# Editing a minibinder against fructose-6-phosphate aldolase

A phenylalanine on the N-terminal strand of *Enterococcus faecium* fructose-6-phosphate aldolase marked the site addressed by a 93-residue minibinder. All structures were modelled, and whether an edit strengthened, weakened or maintained binding was decided by computation, not measurement.

Target: MEFMLDTINLEAIRKYQKILPVAGVTSNPSIVKQAGKIDFFAQMKEIKKTIGQASLHGQVVGQTTEEMLEDAQTIVQQLGQETFIKIPVNEAGLAAIKQLKQANYRITATAIYTEFQGYLAIAAGADYLAPYY

Starting binder: MRNVFLKIARRSPDDPGVLEIRIYDKETGEALAPLRIRVFLFSNPKVKTVFDFTEFEDFDDELENPVDFEDATEEEKEVLLELAEQMDEILDQ

Structure prediction before any mutation:
Amino acid sequence: MEFMLDTINLEAIRKYQKILPVAGVTSNPSIVKQAGKIDFFAQMKEIKKTIGQASLHGQVVGQTTEEMLEDAQTIVQQLGQETFIKIPVNEAGLAAIKQLKQANYRITATAIYTEFQGYLAIAAGADYLAPYY
Amino acid sequence: MRNVFLKIARRSPDDPGVLEIRIYDKETGEALAPLRIRVFLFSNPKVKTVFDFTEFEDFDDELENPVDFEDATEEEKEVLLELAEQMDEILDQ
Repeated sequence: MEFMLDTINLEAIRKYQKILPVAGVTSNPSIVKQAGKIDFFAQMKEIKKTIGQASLHGQVVGQTTEEMLEDAQTIVQQLGQETFIKIPVNEAGLAAIKQLKQANYRITATAIYTEFQGYLAIAAGADYLAPYY
Repeated sequence: MRNVFLKIARRSPDDPGVLEIRIYDKETGEALAPLRIRVFLFSNPKVKTVFDFTEFEDFDDELENPVDFEDATEEEKEVLLELAEQMDEILDQ
């Protein structure tokens, strides 16, 4: 059982690492949209420096399988090979998860509303399952 | 050792799979963080389930659909006890 902090705010991360069991830092679609495109990777690099051994999870923004594969490559190029790629569980996302796991990417499946979606993500090879609203 | 207490609620009365948890310092009664935790109670031995802390701007609002611990499901109780144990380990340092 791993607890993660869902924010890109460095001050919040530094504060909560002292009082909560933060095993990783995640992003979600709302946080990515609020941060804007320009500073997202710069912010995530600063977070990576701050979190020590805690995992970092970066969200794809593409809508198609091919776009998600391109996003995953960019995320790893910017943030490092150990970065988990957050991919929504839909038809395009499940295909992306399967292909990326064959290429030894680290995967967090997200946008899971039902237990059945969770099983599909597991079958596709996801390393983590994250709930979504 | 510092102790916490938890206030818990369900997003929906009929949805035991998603909890909202607020964490308070038992001695002072103050919120340790303006956070809600979304709990995904589905588990499988092949994967790890993520339990997200998210900051909420409306933290002081009353909880909707509050749950007393004794009325929580066994899966919900397991998550709450694990969280409390891990927090006790951090706060004991």

In the starting model, the binder's fourth strand paired with the target strand carrying this residue, F3. The binder's helix lay against target M1, F3 and I19 to P21, while a binder loop covered the target's C-terminal region. Each variant was compared with the reference, the best design up to that point.

## L83I

L83I was predicted to bind more loosely than the reference. Leucine in the binder's helix had rested against target F3 and P21, whereas isoleucine kept no lasting contact. Branching closer to the backbone probably shortened its reach.

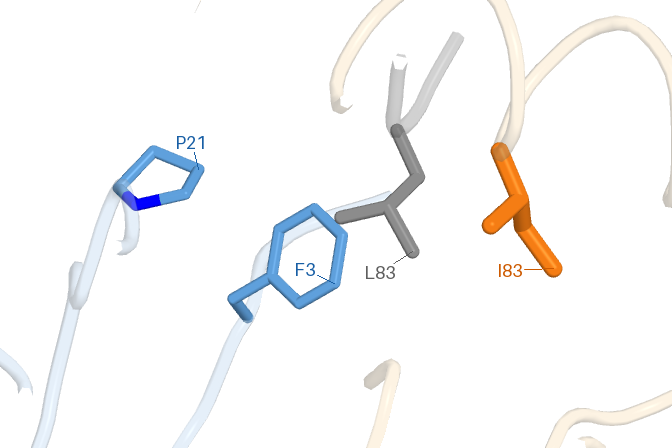
L83I beside target F3 and P21, with the old side chain gray, the new one orange and target residues blue. The close-ups each come from a single predicted structure, whose polar contacts are dashed; the discussion ignores those that don't recur across predictions.

## L35A/F53H/E55R

For L35A/F53H/E55R, predicted binding strength fell sharply, and the complex could not be modelled reliably. Binder L35 and E55 had both touched target Y16, E55 with a hydrogen bond, while F53 had met target F3, L5 and L20. Lost nonpolar surface or the charge reversal could have been responsible.

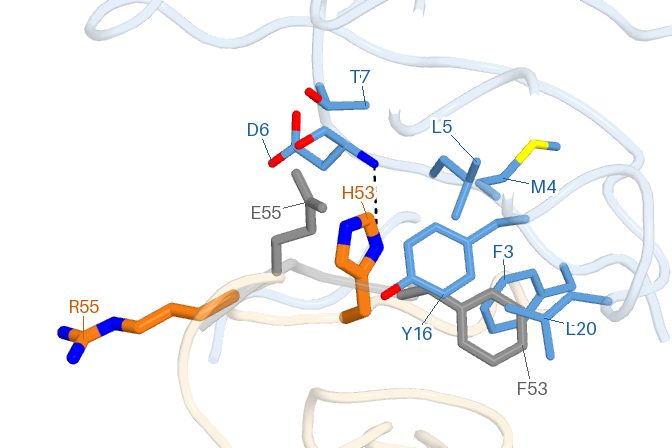
F53H and E55R near target F3, L5, Y16 and L20.

## F53I

Our model estimated that F53I left binding about unchanged. Isoleucine retained the contacts with target F3, L5 and L20 and the backbone hydrogen bonds to M4 and D6, suggesting that this strand position did not need a ring. The reference was kept.

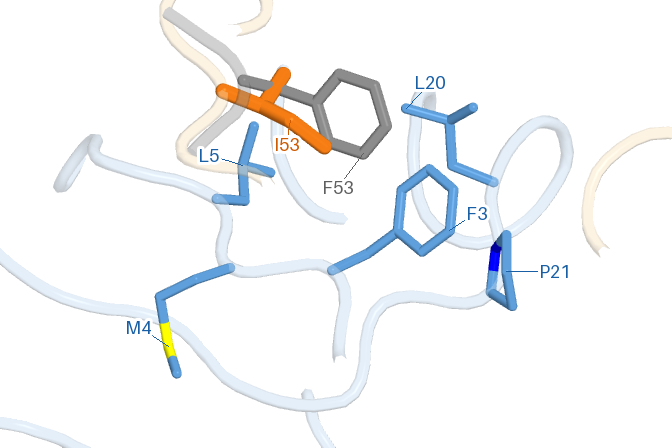
F53I near target F3, L5 and L20.

## L83F

Swapping in L83F gave a design predicted to bind about equally well, and it was not adopted. Phenylalanine lost target P21 but, unlike isoleucine, still reached F3, which may explain why it was tolerated.

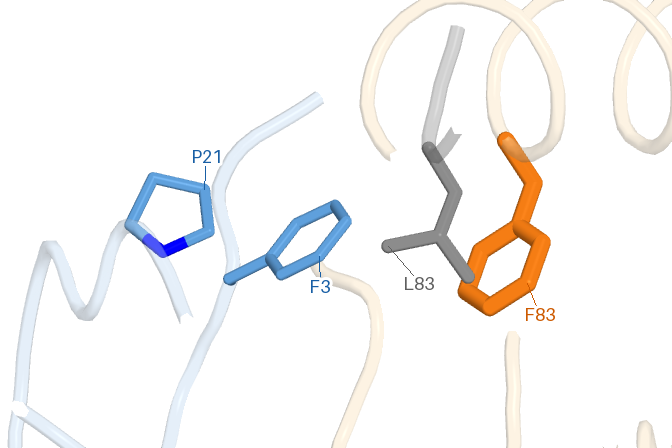
L83F beside target F3 and P21.

## R38D

R38D stood far below the reference in predicted binding and yielded no dependable model of the complex. Arginine on the binder's third strand had lain against target Y133. Its long, positive side chain probably suited that aromatic ring better than a short carboxylate did.

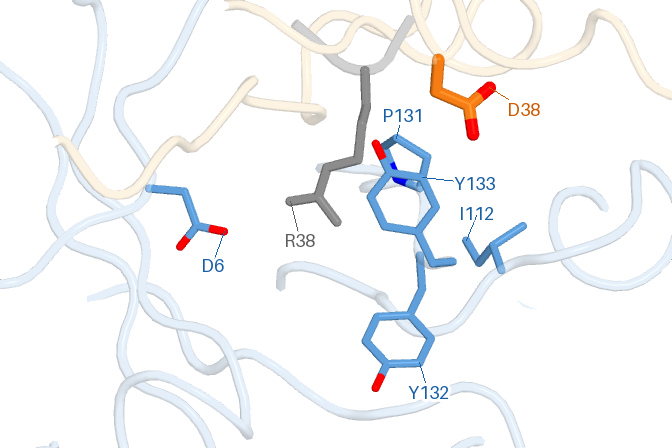
R38D, laid onto the earlier design's pose, near target D6, Y132 and Y133.

## F40P

F40P appeared beneficial to predicted binding and became the reference. Proline kept the contact with target P131 but gave up I112, while nearby binder F42 exchanged target L129 for T114 and P131. Because proline restricts the backbone, it may have held this loop in a more suitable shape.

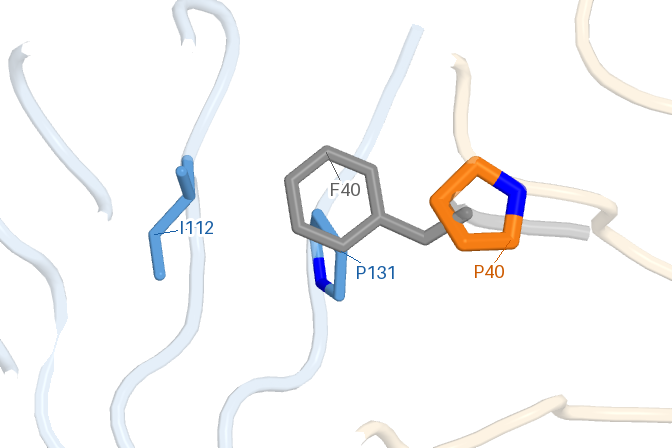
F40P beside target I112 and P131.

## E55D/E82Q/L91E

Compared with the reference, E55D/E82Q/L91E produced much looser predicted binding, with no trustworthy placement on the target. The edits shortened the hydrogen-bond partner of target Y16, removed a charge beside M1 and F3, and replaced a leucine touching I19 with an acid. Their effects could not be separated.

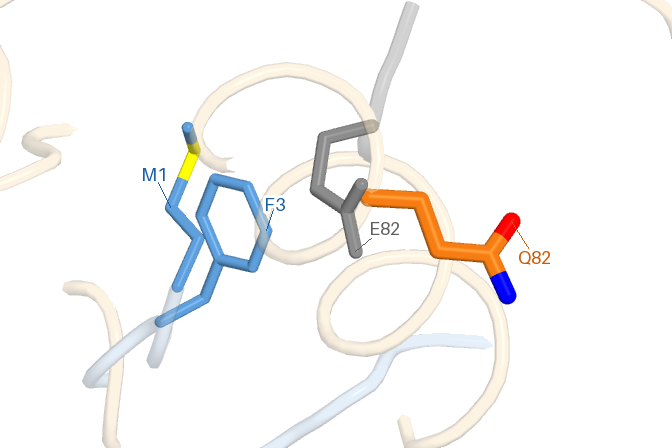
E82Q, laid onto the earlier design's pose, near target M1 and F3.

## E78W

For E78W, predicted binding strength declined. Tryptophan touched only target M1, as glutamate had, while binder V79 lost M1 and F3, and binder P40 moved from P131 to Y132. The bulky ring may have displaced the helix, a cost that new hydrogen bonds to target Y16 and Y133 apparently did not repay.

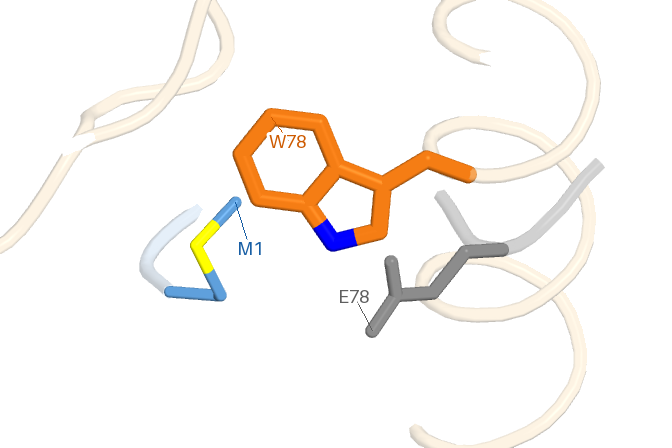
E78W beside target M1.

## L91Y

L91Y was estimated to diminish binding. Leucine had touched target I19, but tyrosine made no persistent contact, and binder I90 also lost I19. Although binder R2 and V4 reached that residue instead, the end of the helix seemed to fit best with a compact aliphatic side chain.

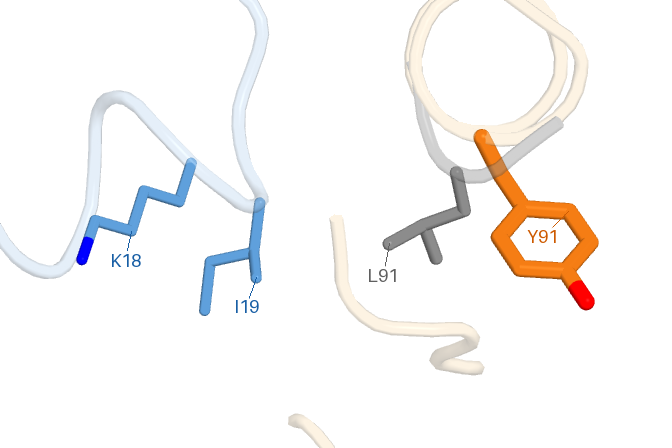
L91Y near target K18 and I19.

## N44L/F51H/L83I

Introducing N44L/F51H/L83I left a much weaker predicted binder whose position on the target was unresolved. Binder N44 had touched target I122, F51 had covered M1 and F3, and L83 had met F3 and P21. L83I had already been unfavorable alone, and a more polar ring beside F3 may have added to the loss.

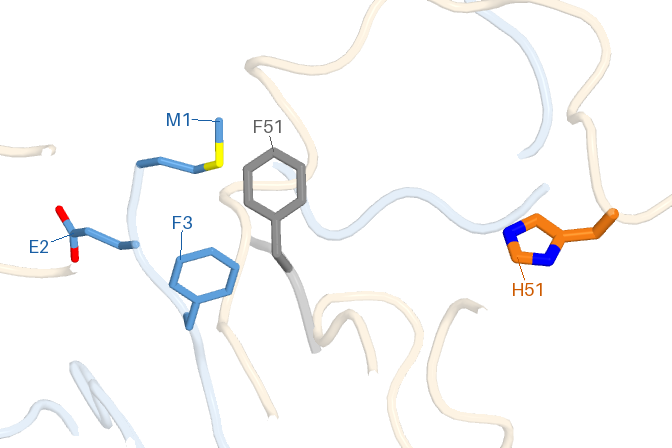
F51H, laid onto the earlier design's pose, near target M1, E2 and F3.

## P16I

P16I outperformed the reference in predicted binding and was carried forward. Proline in this binder loop had rested on target Y133, which isoleucine only grazed, and binder F53 lost its packing with target M4 and L5. These contacts did not explain the gain.

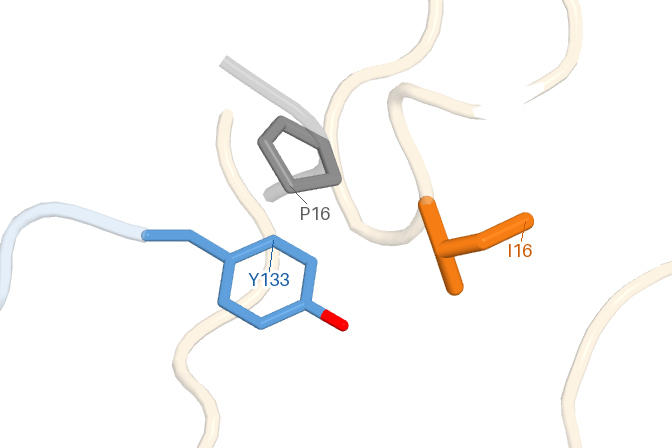
P16I near target Y133, with the old binder laid onto the new pose.

## N44F/F51Y/F53L

N44F/F51Y/F53L appeared inconsequential for predicted binding and was not retained. F44 extended from target I122 to E115, G118, Y119 and L129. Y51 preserved the contacts with target M1 and F3, while L53 kept F3 but lost L20. Both strand positions maintained their backbone hydrogen bonds.

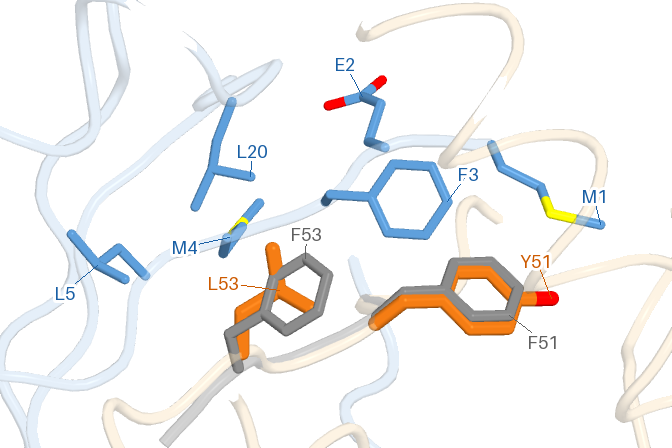
F51Y and F53L near target M1, F3, L5 and L20.

## N44F

N44F alone produced looser predicted binding than the reference. The ring again reached beyond target I122 to E115, G118 and L129, but binder V47, V50 and I90 lost target D127, L129 and I19, respectively. Its bulk may have disturbed the surrounding fit, and F51Y, F53L or both may have offset that cost in the preceding variant.

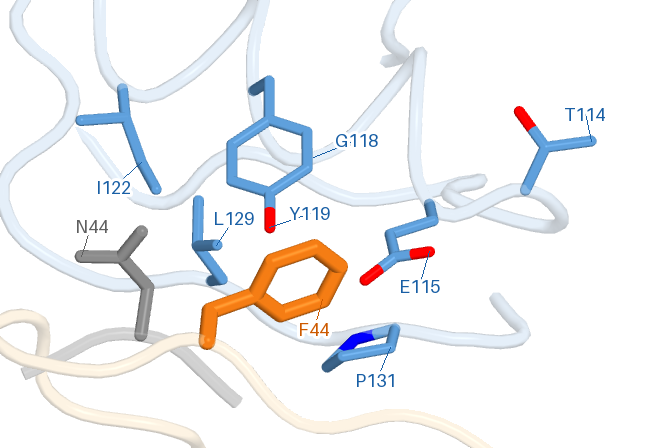
N44F near target E115, G118, I122 and L129.

## R38G/F53L/I90G

For R38G/F53L/I90G, predicted binding strength dropped steeply. Binder R38 had been resting on target Y132, and I90 on I19, L20 and P21, and neither glycine held a contact. L53 again kept F3 and lost L20. Since F53L had appeared in a neutral combination, the glycines, which also make strands and helices more flexible, were the likelier cause.

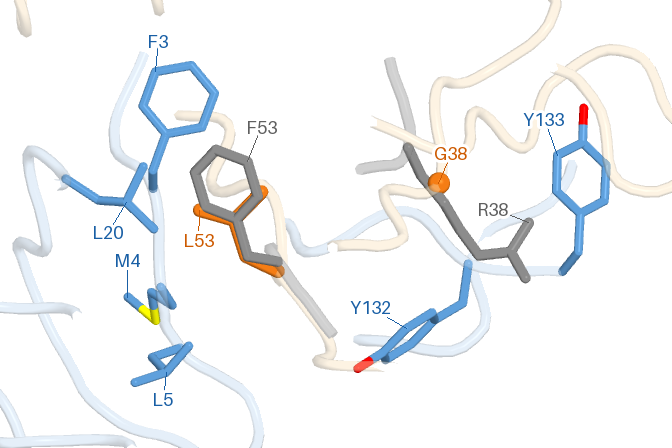
R38G and F53L near target F3, L20, Y132 and Y133.

## I16K/I90T/L91P

Our model estimated that I16K/I90T/L91P greatly reduced binding. K16 made fuller contact with target Y133 than isoleucine had, but T90 and P91 no longer held the patch formed by target I19, L20 and P21. A polar residue followed by a helix-breaking proline plausibly undid this packing, although no edit was tested alone.

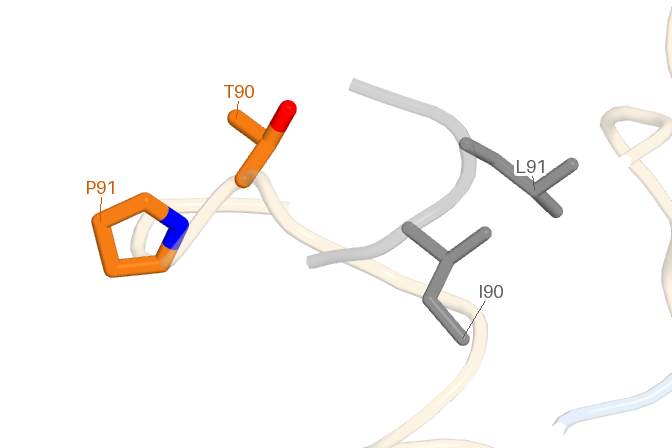
I90T and L91P, with the old binder laid onto the new pose and no target residue close enough to be drawn.

## V50A/D52E/F53L

Swapping in V50A/D52E/F53L gave a stronger predicted binder, which became the reference. A50 kept target M4, A130 and the backbone hydrogen bond to L129, but lost packing with Y128 and L129. L53 retained F3 without L20.

Binder D52 had sat near the like-charged target D6. The longer E52 remained near D6 but also formed a salt bridge with target K86 and a hydrogen bond to T26. These partners offered a plausible explanation, though the gain could only be assigned to the combination.

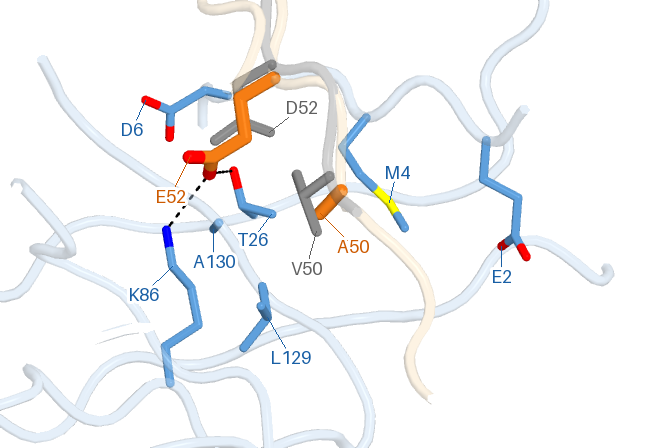
V50A and D52E near target M4, D6, T26, K86 and A130.

## F51M

F51M fell far short of the reference in predicted binding. Methionine still touched target M1 and F3 and kept the backbone hydrogen bonds to E2 and M4. However, binder E52 lost its hydrogen bond to target T26, Q86 lost its bond to the M1 backbone, and F42 traded I112 for L129. A large, rigid ring may have steadied the interface in a way that a flexible chain could not.

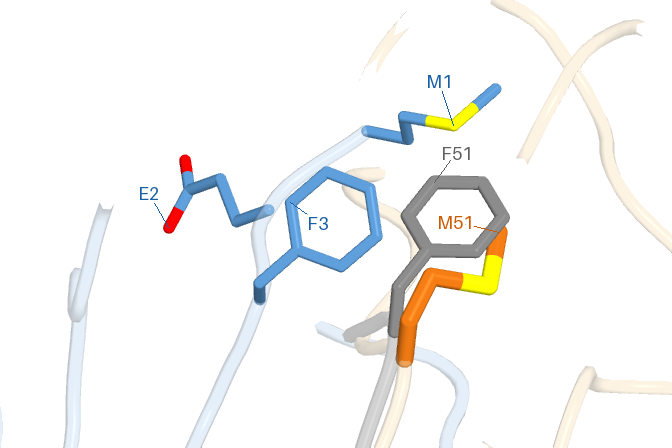
F51M beside target M1, E2 and F3.

## Final design and site preferences

The best design combined P16I, F40P, V50A, D52E and F53L. It was predicted to bind far better than the starting design, and its interface was modelled with confidence.

Final binder: MRNVFLKIARRSPDDIGVLEIRIYDKETGEALAPLRIRVPLFSNPKVKTAFELTEFEDFDDELENPVDFEDATEEEKEVLLELAEQMDEILDQ

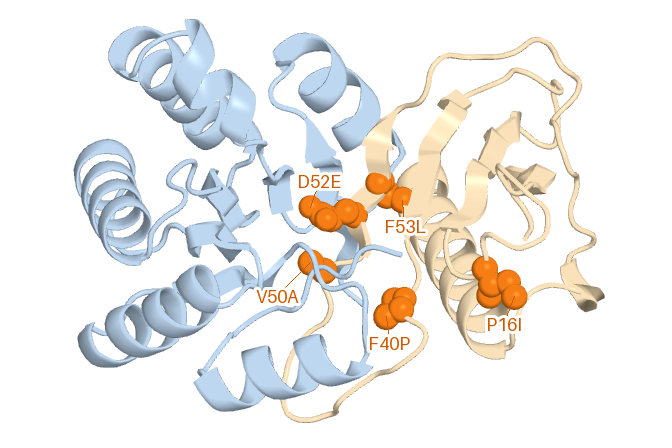
The final complex, with the target pale blue, the binder pale orange and side chains that differ from the start as orange spheres.

The predictions favored a binder strand paired with the backbone of target E2, M4 and D6, with nonpolar side chains gathered around target F3. Binder position 51 did best with a large aromatic ring: phenylalanine, or possibly tyrosine, which was tested only in combination. Position 53 accepted phenylalanine, isoleucine or, alongside other edits, leucine. Position 83 needed the reach of leucine or phenylalanine.

Around this core, the models favored aliphatic I90 and L91 against target I19 to P21, arginine at binder position 38 beside the target's terminal tyrosines, and proline at 40 against target P131. Isoleucine was preferred to proline at binder position 16 for unclear reasons. With less direct support, they favored glutamate at 52 to reach target K86 and T26, and at 55 to bond with target Y16.

The predictions argued against aspartate at binder position 38, methionine at 51, isoleucine at 83, and added aromatic bulk at 44, 78 or 91. Combinations placing glycine, proline or polar residues at 90 or 91 also fared poorly.